# Editing a minibinder against an ABM domain-containing protein

The target is an ABM domain-containing protein from Actinomycetes.

Target sequence: MSEVIVVATISPKPGEEQAVRDAVLAAIPEVHGEPGCGKYALHEATGDSTDLVMIERWESFEALATHGGAPALTELGKKIRPLLAGPLDVKTFSPVPAGDANKGAI

Starting binder: MTPEELARILRKAIRGAPKDGDPDVTFIIQMPIVRHYARENSDGSVSREEIRALFQLVVDLSKERFGVEFEIPKEYQ

Here is the predicted structure of the unmutated complex.
Amino acid sequence: MSEVIVVATISPKPGEEQAVRDAVLAAIPEVHGEPGCGKYALHEATGDSTDLVMIERWESFEALATHGGAPALTELGKKIRPLLAGPLDVKTFSPVPAGDANKGAI
Amino acid sequence: MTPEELARILRKAIRGAPKDGDPDVTFIIQMPIVRHYARENSDGSVSREEIRALFQLVVDLSKERFGVEFEIPKEYQ
Repeated sequence: MSEVIVVATISPKPGEEQAVRDAVLAAIPEVHGEPGCGKYALHEATGDSTDLVMIERWESFEALATHGGAPALTELGKKIRPLLAGPLDVKTFSPVPAGDANKGAI
Repeated sequence: MTPEELARILRKAIRGAPKDGDPDVTFIIQMPIVRHYARENSDGSVSREEIRALFQLVVDLSKERFGVEFEIPKEYQ
């Protein structure tokens, strides 16, 4: 059972920032109910960037793959695609636990 | 995880995705999954041809489900 960490960067077009943020926030509760969702937490860039970053933990490849085909994400995608400056940037990572079990893992 | 197990997971995920959903969103998630799997198995336990087949499966399933023509990563062509 290999957990997968995801960092997804969402880049709104100028002027669409609030609409994108609101749509993403509205999708979160449903994603939290998806099987194997360990974390799904929205972050805003500080400074000059208007990027949003979703930081996620999925219990397995199966959980992440299922999420990728699930209604919450696919409906969100339809809603925000015309509002984005470019495609979502999705990066995946394997955890490297170290030190304190809580502080060294998300 | 074997390549066959991952293939089963990918089929279930893509074939189960809403047909009227955003195919780019589904694809953007499934392709990184195969890349991640390739990196975890870079010791040769899964052959390059098996990895290419998994990328091709995602492309084929996306065409089947959504009618969209994606491409596998160039380094695997």

Every structure and effect on binding described here is a computed prediction, presumably a reasonable guess but never measured.

## Gln30→His and His36→Gln

The first mutant, Gln30→His with His36→Gln, ranks worse than the starting design, which remains the baseline. Both edits lie in the binder's second helix. His30 keeps the hydrogen bond that Gln30 makes to the backbone of target Ala65. Gln36 still hydrogen-bonds to target Thr92 and Ser94, but lacks the histidine ring's packing along target Thr92, Phe93 and Ser94. Either edit could be responsible.

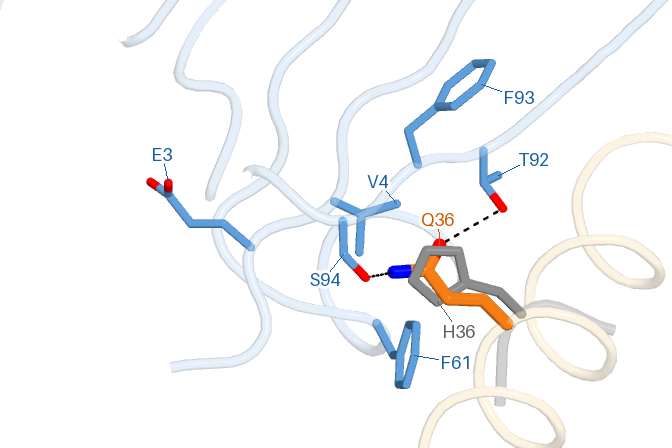
His36→Gln near target Phe61, Thr92, Phe93 and Ser94, with the old side chain gray, the new one orange and target residues blue. These views use one predicted model apiece and draw its polar contacts as dashes; only those that persist from model to model count as bonds in the text.

## Ile29→Thr, His36→Phe and Arg39→Asp

Together, Ile29→Thr, His36→Phe and Arg39→Asp are predicted to destabilize the complex greatly. Binder Ile29 nestles among target Leu64, Gly68, Leu73 and Val90, whereas the smaller, more polar threonine reaches only Leu64 and Gly68. Phe36 covers the histidine's footprint but cannot form its hydrogen bonds, and position 39 has no stable contact either way. Poorer filling of a hydrophobic patch and lost polar bonds probably both contribute.

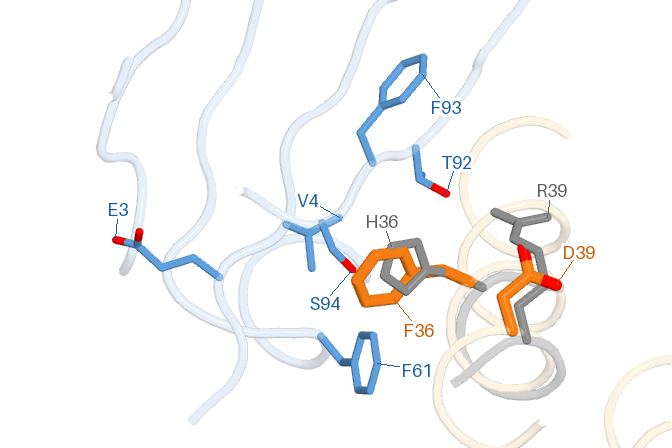
His36→Phe and Arg39→Asp with target Val4, Phe61, Thr92 and Ser94.

## Pro18→Leu and His36→Ile

Pairing Pro18→Leu with His36→Ile is computed to be highly unfavorable. In the baseline, Pro18, in the loop between the binder's first two helices, only grazes the target, while His36 both packs and hydrogen-bonds. Isoleucine's side chain cannot make those bonds, but the mutant has no reliable placement on the target, so its contacts cannot confirm a cause.

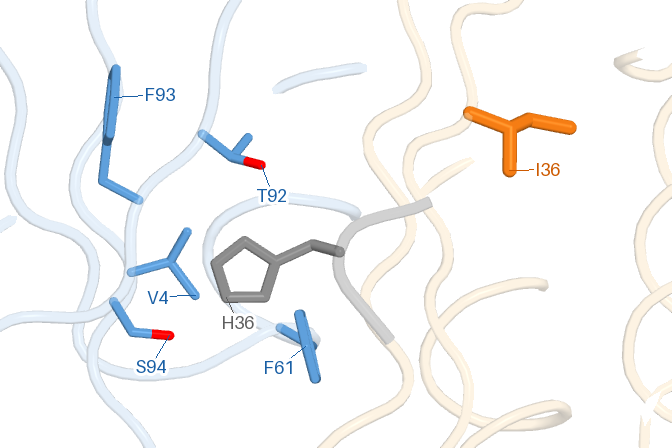
His36→Ile laid onto the baseline's pose, beside target Phe61, Thr92 and Ser94.

## Arg8→His and Ile9→Trp

With Arg8→His and Ile9→Trp in the first helix, the binder ranks far worse. Arg8's faint contact with target Glu62 disappears, and Trp9 leans on Glu62 as isoleucine does. Farther off, binder Asp20 and Thr26 lose backbone-mediated hydrogen bonds to target Lys78 and Gly68, although the loop gains contacts, including a salt bridge to Lys78. The bulky indole may shift how the binder sits.

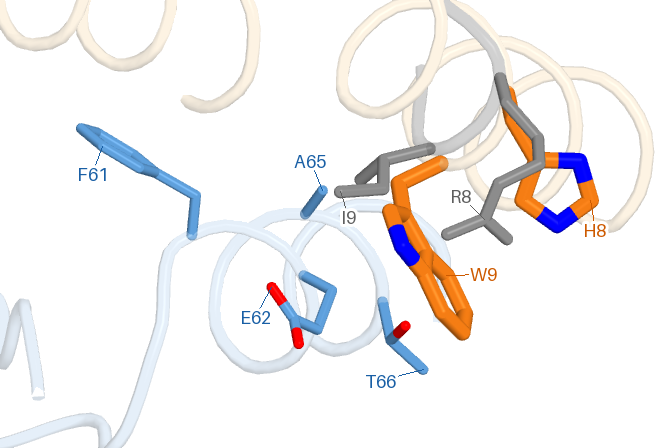
Ile9→Trp and Arg8→His near target Phe61, Glu62, Ala65 and Thr66.

## Ala13→Met, Pro18→Ser and Pro32→Tyr

The mutant carrying Ala13→Met, Pro18→Ser and Pro32→Tyr is predicted to be strongly destabilizing. In the baseline, the binder's compact Ala13 and Pro32 rest against target Ala65 and Val90, respectively. Methionine or tyrosine might crowd these spots, but that is conjecture, because the mutant's position on the target is uncertain.

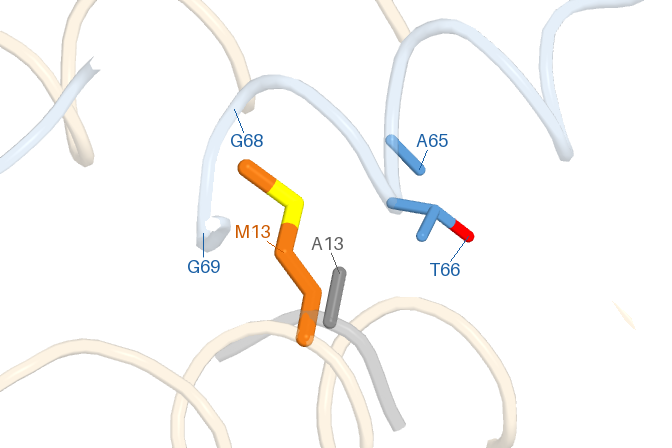
Ala13→Met beside target Ala65, Thr66, Gly68 and Gly69.

## Tyr37→Phe

On its own, Tyr37→Phe ranks worse. This second-helix edit removes only a hydroxyl, and either ring lies against target Phe61. The predictions prefer tyrosine, though the contacts do not show why.

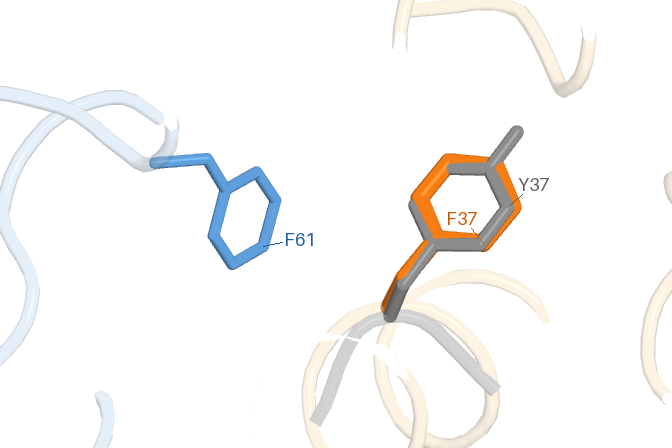
Tyr37→Phe next to target Phe61.

## Glu40→Tyr

The single edit Glu40→Tyr is computed to be unfavorable. Glu40, in the binder's second helix, touches target Phe61 and hydrogen-bonds to Ser94, whereas tyrosine merely skims target Met1 and Ser94. Binder Ile33 also loses Phe61. The rigid ring seems a poor substitute for a flexible hydrogen-bond acceptor, even with a new salt bridge between binder Asp20 and target Lys78.

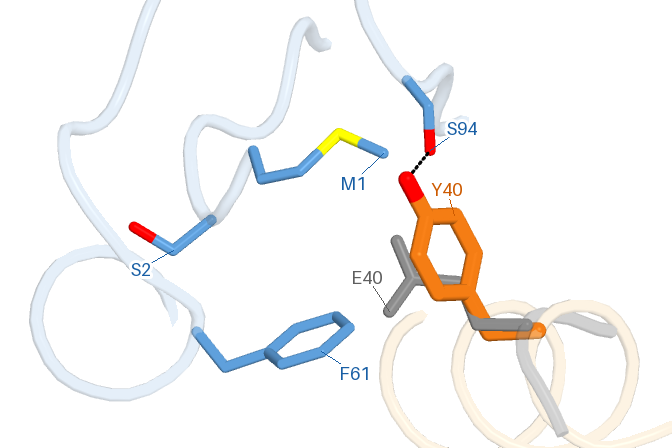
Glu40→Tyr with target Met1, Ser2, Phe61 and Ser94.

## Asp20→Glu, Gly21→Trp and Asp22→Leu

Changing the loop by Asp20→Glu, Gly21→Trp and Asp22→Leu is predicted to destabilize the complex severely. Asp20's backbone hydrogen bond with target Lys78 and Asp22's salt bridge to target Arg81 vanish, and neither replacement finds a lasting partner. Trp21 settles against target Thr74 and Gly77, but binder Ala17, Thr26 and Ile29 all lose contacts. Added hydrophobic bulk apparently cannot replace polar pairing at this positively charged edge.

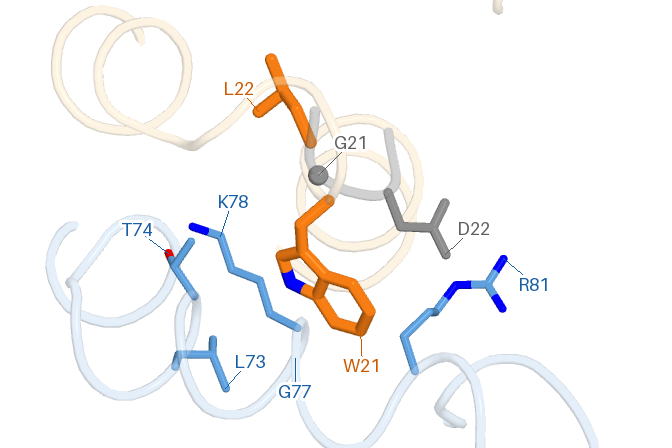
Gly21→Trp and Asp22→Leu near target Thr74, Gly77, Lys78 and Arg81, with the old binder laid onto the new pose.

## Lys12→Ala, Ala13→Thr and Asp20→Glu

The combination of Lys12→Ala, Ala13→Thr and Asp20→Glu ranks worse. Trimming Lys12 removes the first helix's salt bridge to target Glu62. Thr13 reaches target Thr66 as well as Ala65, while Glu20 only brushes target Lys78. The lost polar interactions are plausible causes, though no edit is isolated.

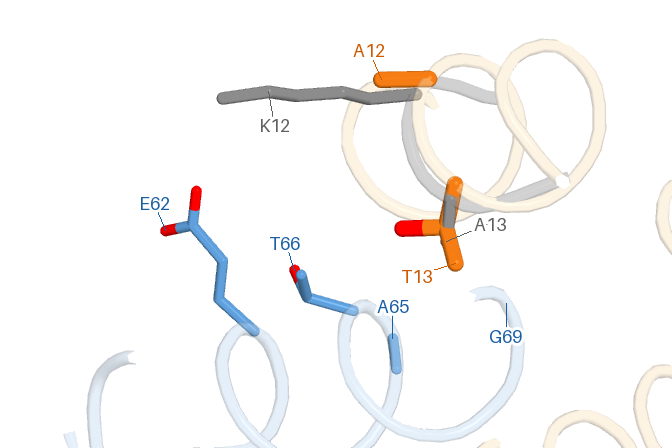
Ala13→Thr and Lys12→Ala beside target Glu62, Ala65 and Thr66.

## Pro18→Thr

By itself, Pro18→Thr is predicted to stabilize the complex. Proline has neither a backbone NH nor a polar side chain, and only grazes target Gly69, Pro71 and Thr74. Threonine supplies both, and hydrogen-bonds to the backbone of Gly69 through its own backbone and its side chain. These bonds likely explain the gain, as glycine leaves the target's backbone accessible. Meanwhile, binder Thr26 closes in on target Gly68, and binder Glu40 leaves target Phe61. This mutant becomes the baseline.

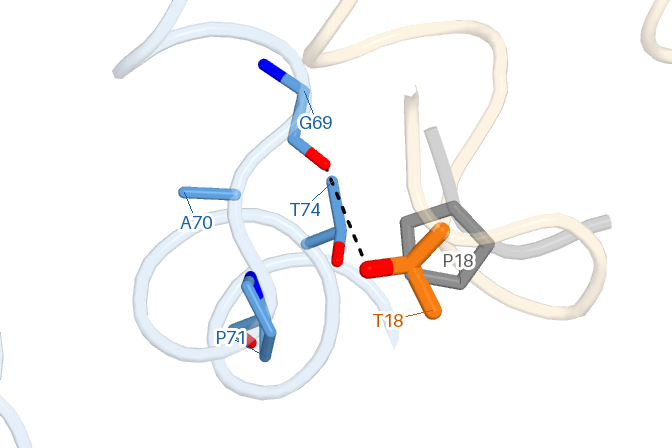
Pro18→Thr with target Gly69, Ala70, Pro71 and Thr74.

## Gly21→Tyr and Asp22→Gln

Adding Gly21→Tyr and Asp22→Gln is computed to be very unfavorable. Tyr21 makes new contacts with target Gly68, Gly69 and Thr74, yet binder Thr18 loses its bonds to Gly69, and binder Asp20 its bond to target Lys78. Neutral Gln22 touches target Arg81 without a salt bridge. The missing charge may matter, as may a loop shape that depends on glycine's flexibility.

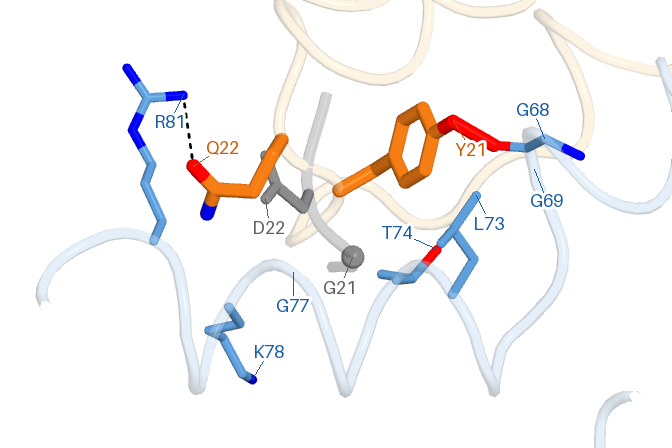
Asp22→Gln and Gly21→Tyr near target Gly68, Gly69, Thr74, Lys78 and Arg81.

## Asp22→Tyr, Thr26→Ser and Tyr37→Phe

A mutant with Asp22→Tyr, Thr26→Ser and Tyr37→Phe ranks far worse. Tyr22 trades the salt bridge with target Arg81 for a hydrogen bond. Ser26, in the second helix, keeps a hydroxyl but loses the bond to target Gly68, perhaps because threonine's methyl helps orient it. Tyr37→Phe is already unfavorable alone, so all three edits may share the cost.

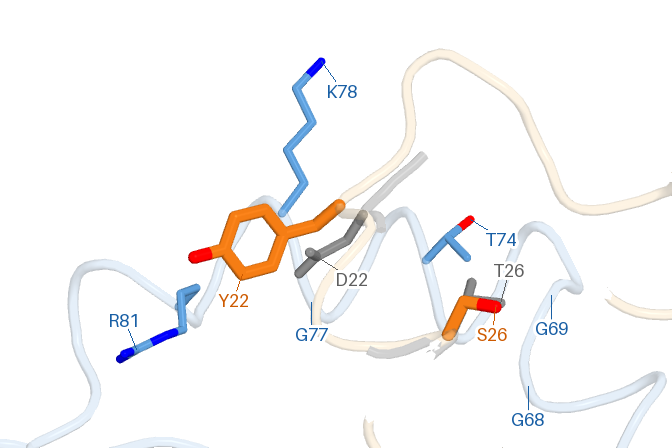
Asp22→Tyr and Thr26→Ser with target Gly68, Gly69, Lys78 and Arg81.

## Ile28→Ala and His36→Gln

Pairing Ile28→Ala with His36→Gln is computed to be favorable. Ala28, in the second helix, largely gives up isoleucine's contact with target Val90. Gln36 has a smaller footprint than histidine, keeping target Phe61 and the hydrogen bond to Ser94. The gains lie elsewhere: binder Thr18 bonds to target Thr74, and binder Val25 reaches target Leu88, suggesting that the helix settles differently. His36→Gln also appears in the unfavorable first mutant, so the outcome seems to depend on the accompanying changes. Both edits join the baseline.

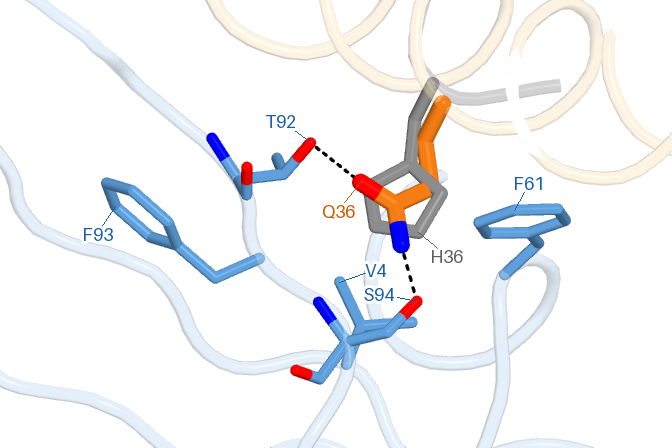
His36→Gln beside target Val4, Phe61, Thr92 and Ser94.

## Ile9→Lys and Gln30→Met

Ile9→Lys together with Gln30→Met is predicted to destabilize the complex greatly. Lys9 adds a salt bridge to target Glu62. Met30 lies against target Ala65 and Gly68, but cannot donate glutamine's hydrogen bond to the Ala65 backbone. That bond may be worth more than the new charge pair, or isoleucine may help support the binder's fold.

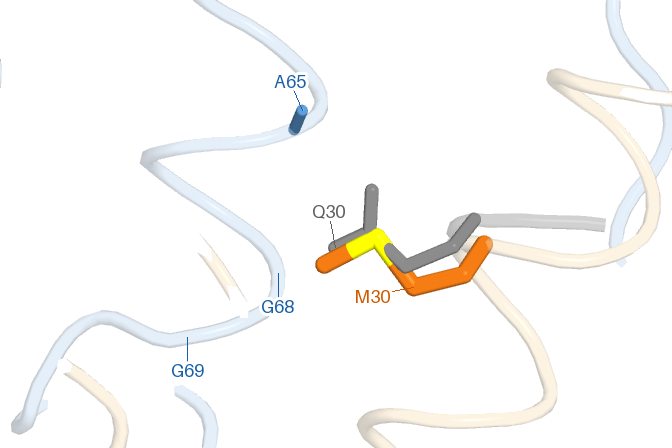
Gln30→Met near target Ala65, Gly68 and Gly69.

## Asp22→Val and Gln36→Ser

With Asp22→Val and Gln36→Ser, the design ranks much worse. Val22 stays close to target Arg81 but loses the salt bridge, along with a backbone bond to target Thr74. Ser36 still touches target Phe61, and bonds to target Thr92 instead of Ser94. Every mutant that removes Asp22 fares badly, which suggests its charge matters, although it is never changed alone.

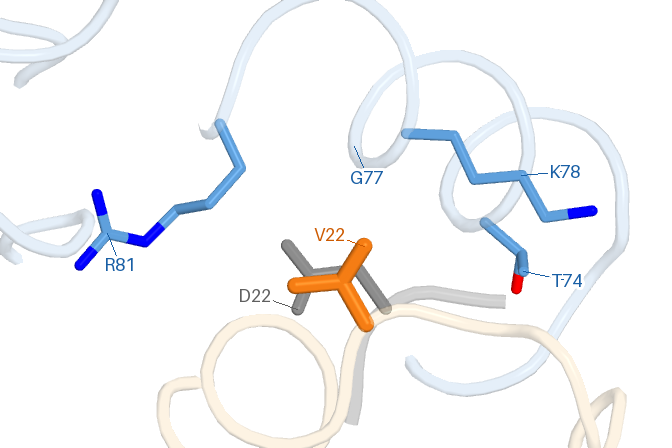
Asp22→Val with target Thr74, Gly77, Lys78 and Arg81.

## Leu10→Phe, Thr18→Ile and Pro32→Leu

The mutant carrying Leu10→Phe, Thr18→Ile and Pro32→Leu ranks better. Ile18 keeps the backbone bond with target Gly69 and exchanges a hydrogen bond to target Thr74 for nonpolar contact with Pro71, so the hydroxyl appears dispensable. Leu32 extends proline's contact with target Val90 to Thr92, and leucine generally suits a helix better. Neither residue at position 10 steadily touches the target, but binder Leu6, a turn away, now meets target Phe61. Binder Asp24 loses its salt bridge to target Arg81. The credit cannot be divided, and all three edits are kept.

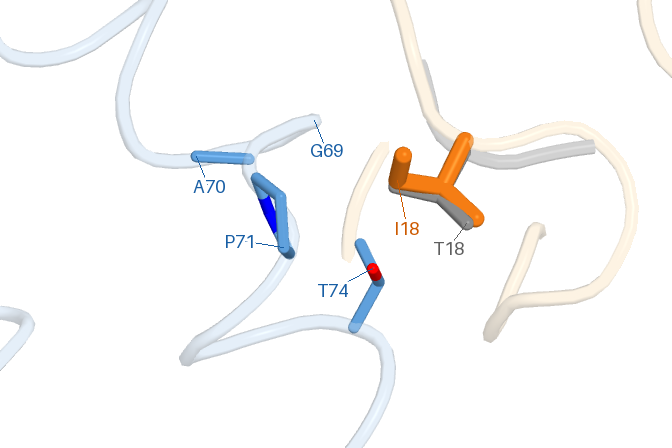
Thr18→Ile beside target Gly69, Ala70, Pro71 and Thr74.

## Leu10→Phe, Pro18→Ile, Ile28→Ala, Pro32→Leu and His36→Gln

These accumulated edits give the best design overall, which ranks far better than the start and has a confidently predicted interface.

Final binder: MTPEELARIFRKAIRGAIKDGDPDVTFAIQMLIVRQYARENSDGSVSREEIRALFQLVVDLSKERFGVEFEIPKEYQ

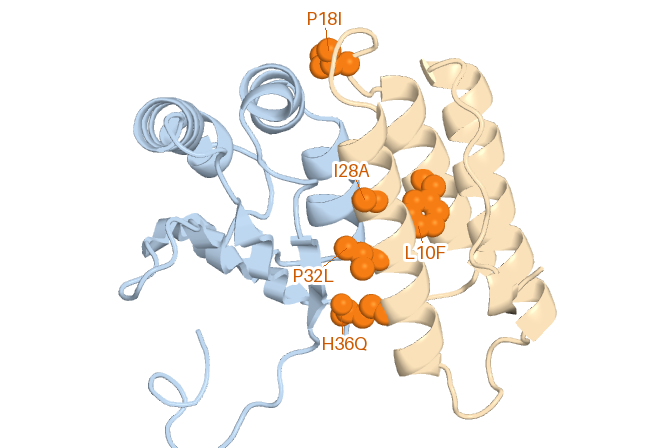
The whole final complex, with the target pale blue, the binder pale orange and side chains that differ from the start as orange spheres.

## What this target wants from a binder

The predictions favor a helix that lays nonpolar side chains over target Phe61, Leu64, Leu73 and Val90, as binder Val25, Ile29, Leu32 and Ile33 do. Alanine suffices at binder position 28, and tyrosine is preferred to phenylalanine at 37. Polar partners border this patch: binder Thr26 and Gln30 bond to the target backbone at Gly68 and Ala65, while binder Gln36 and Glu40 bond to target Ser94.

In the binder's loop, the favored pattern is a residue at 18 whose backbone can bond to target Gly69, glycine at 21, and aspartates at 20 and 22 facing target Lys78 and Arg81. Binder Lys12 likewise complements target Glu62.

The predictions argue against neutralizing binder Asp22, adding bulk at 9, 13 or 21, shrinking Ile29, or putting nonpolar or bulkier aromatic residues at 30, 36 or 40. Most of these warnings come from combined edits, so they are tendencies, but new contacts repeatedly fail to make up for lost hydrogen bonds and salt bridges.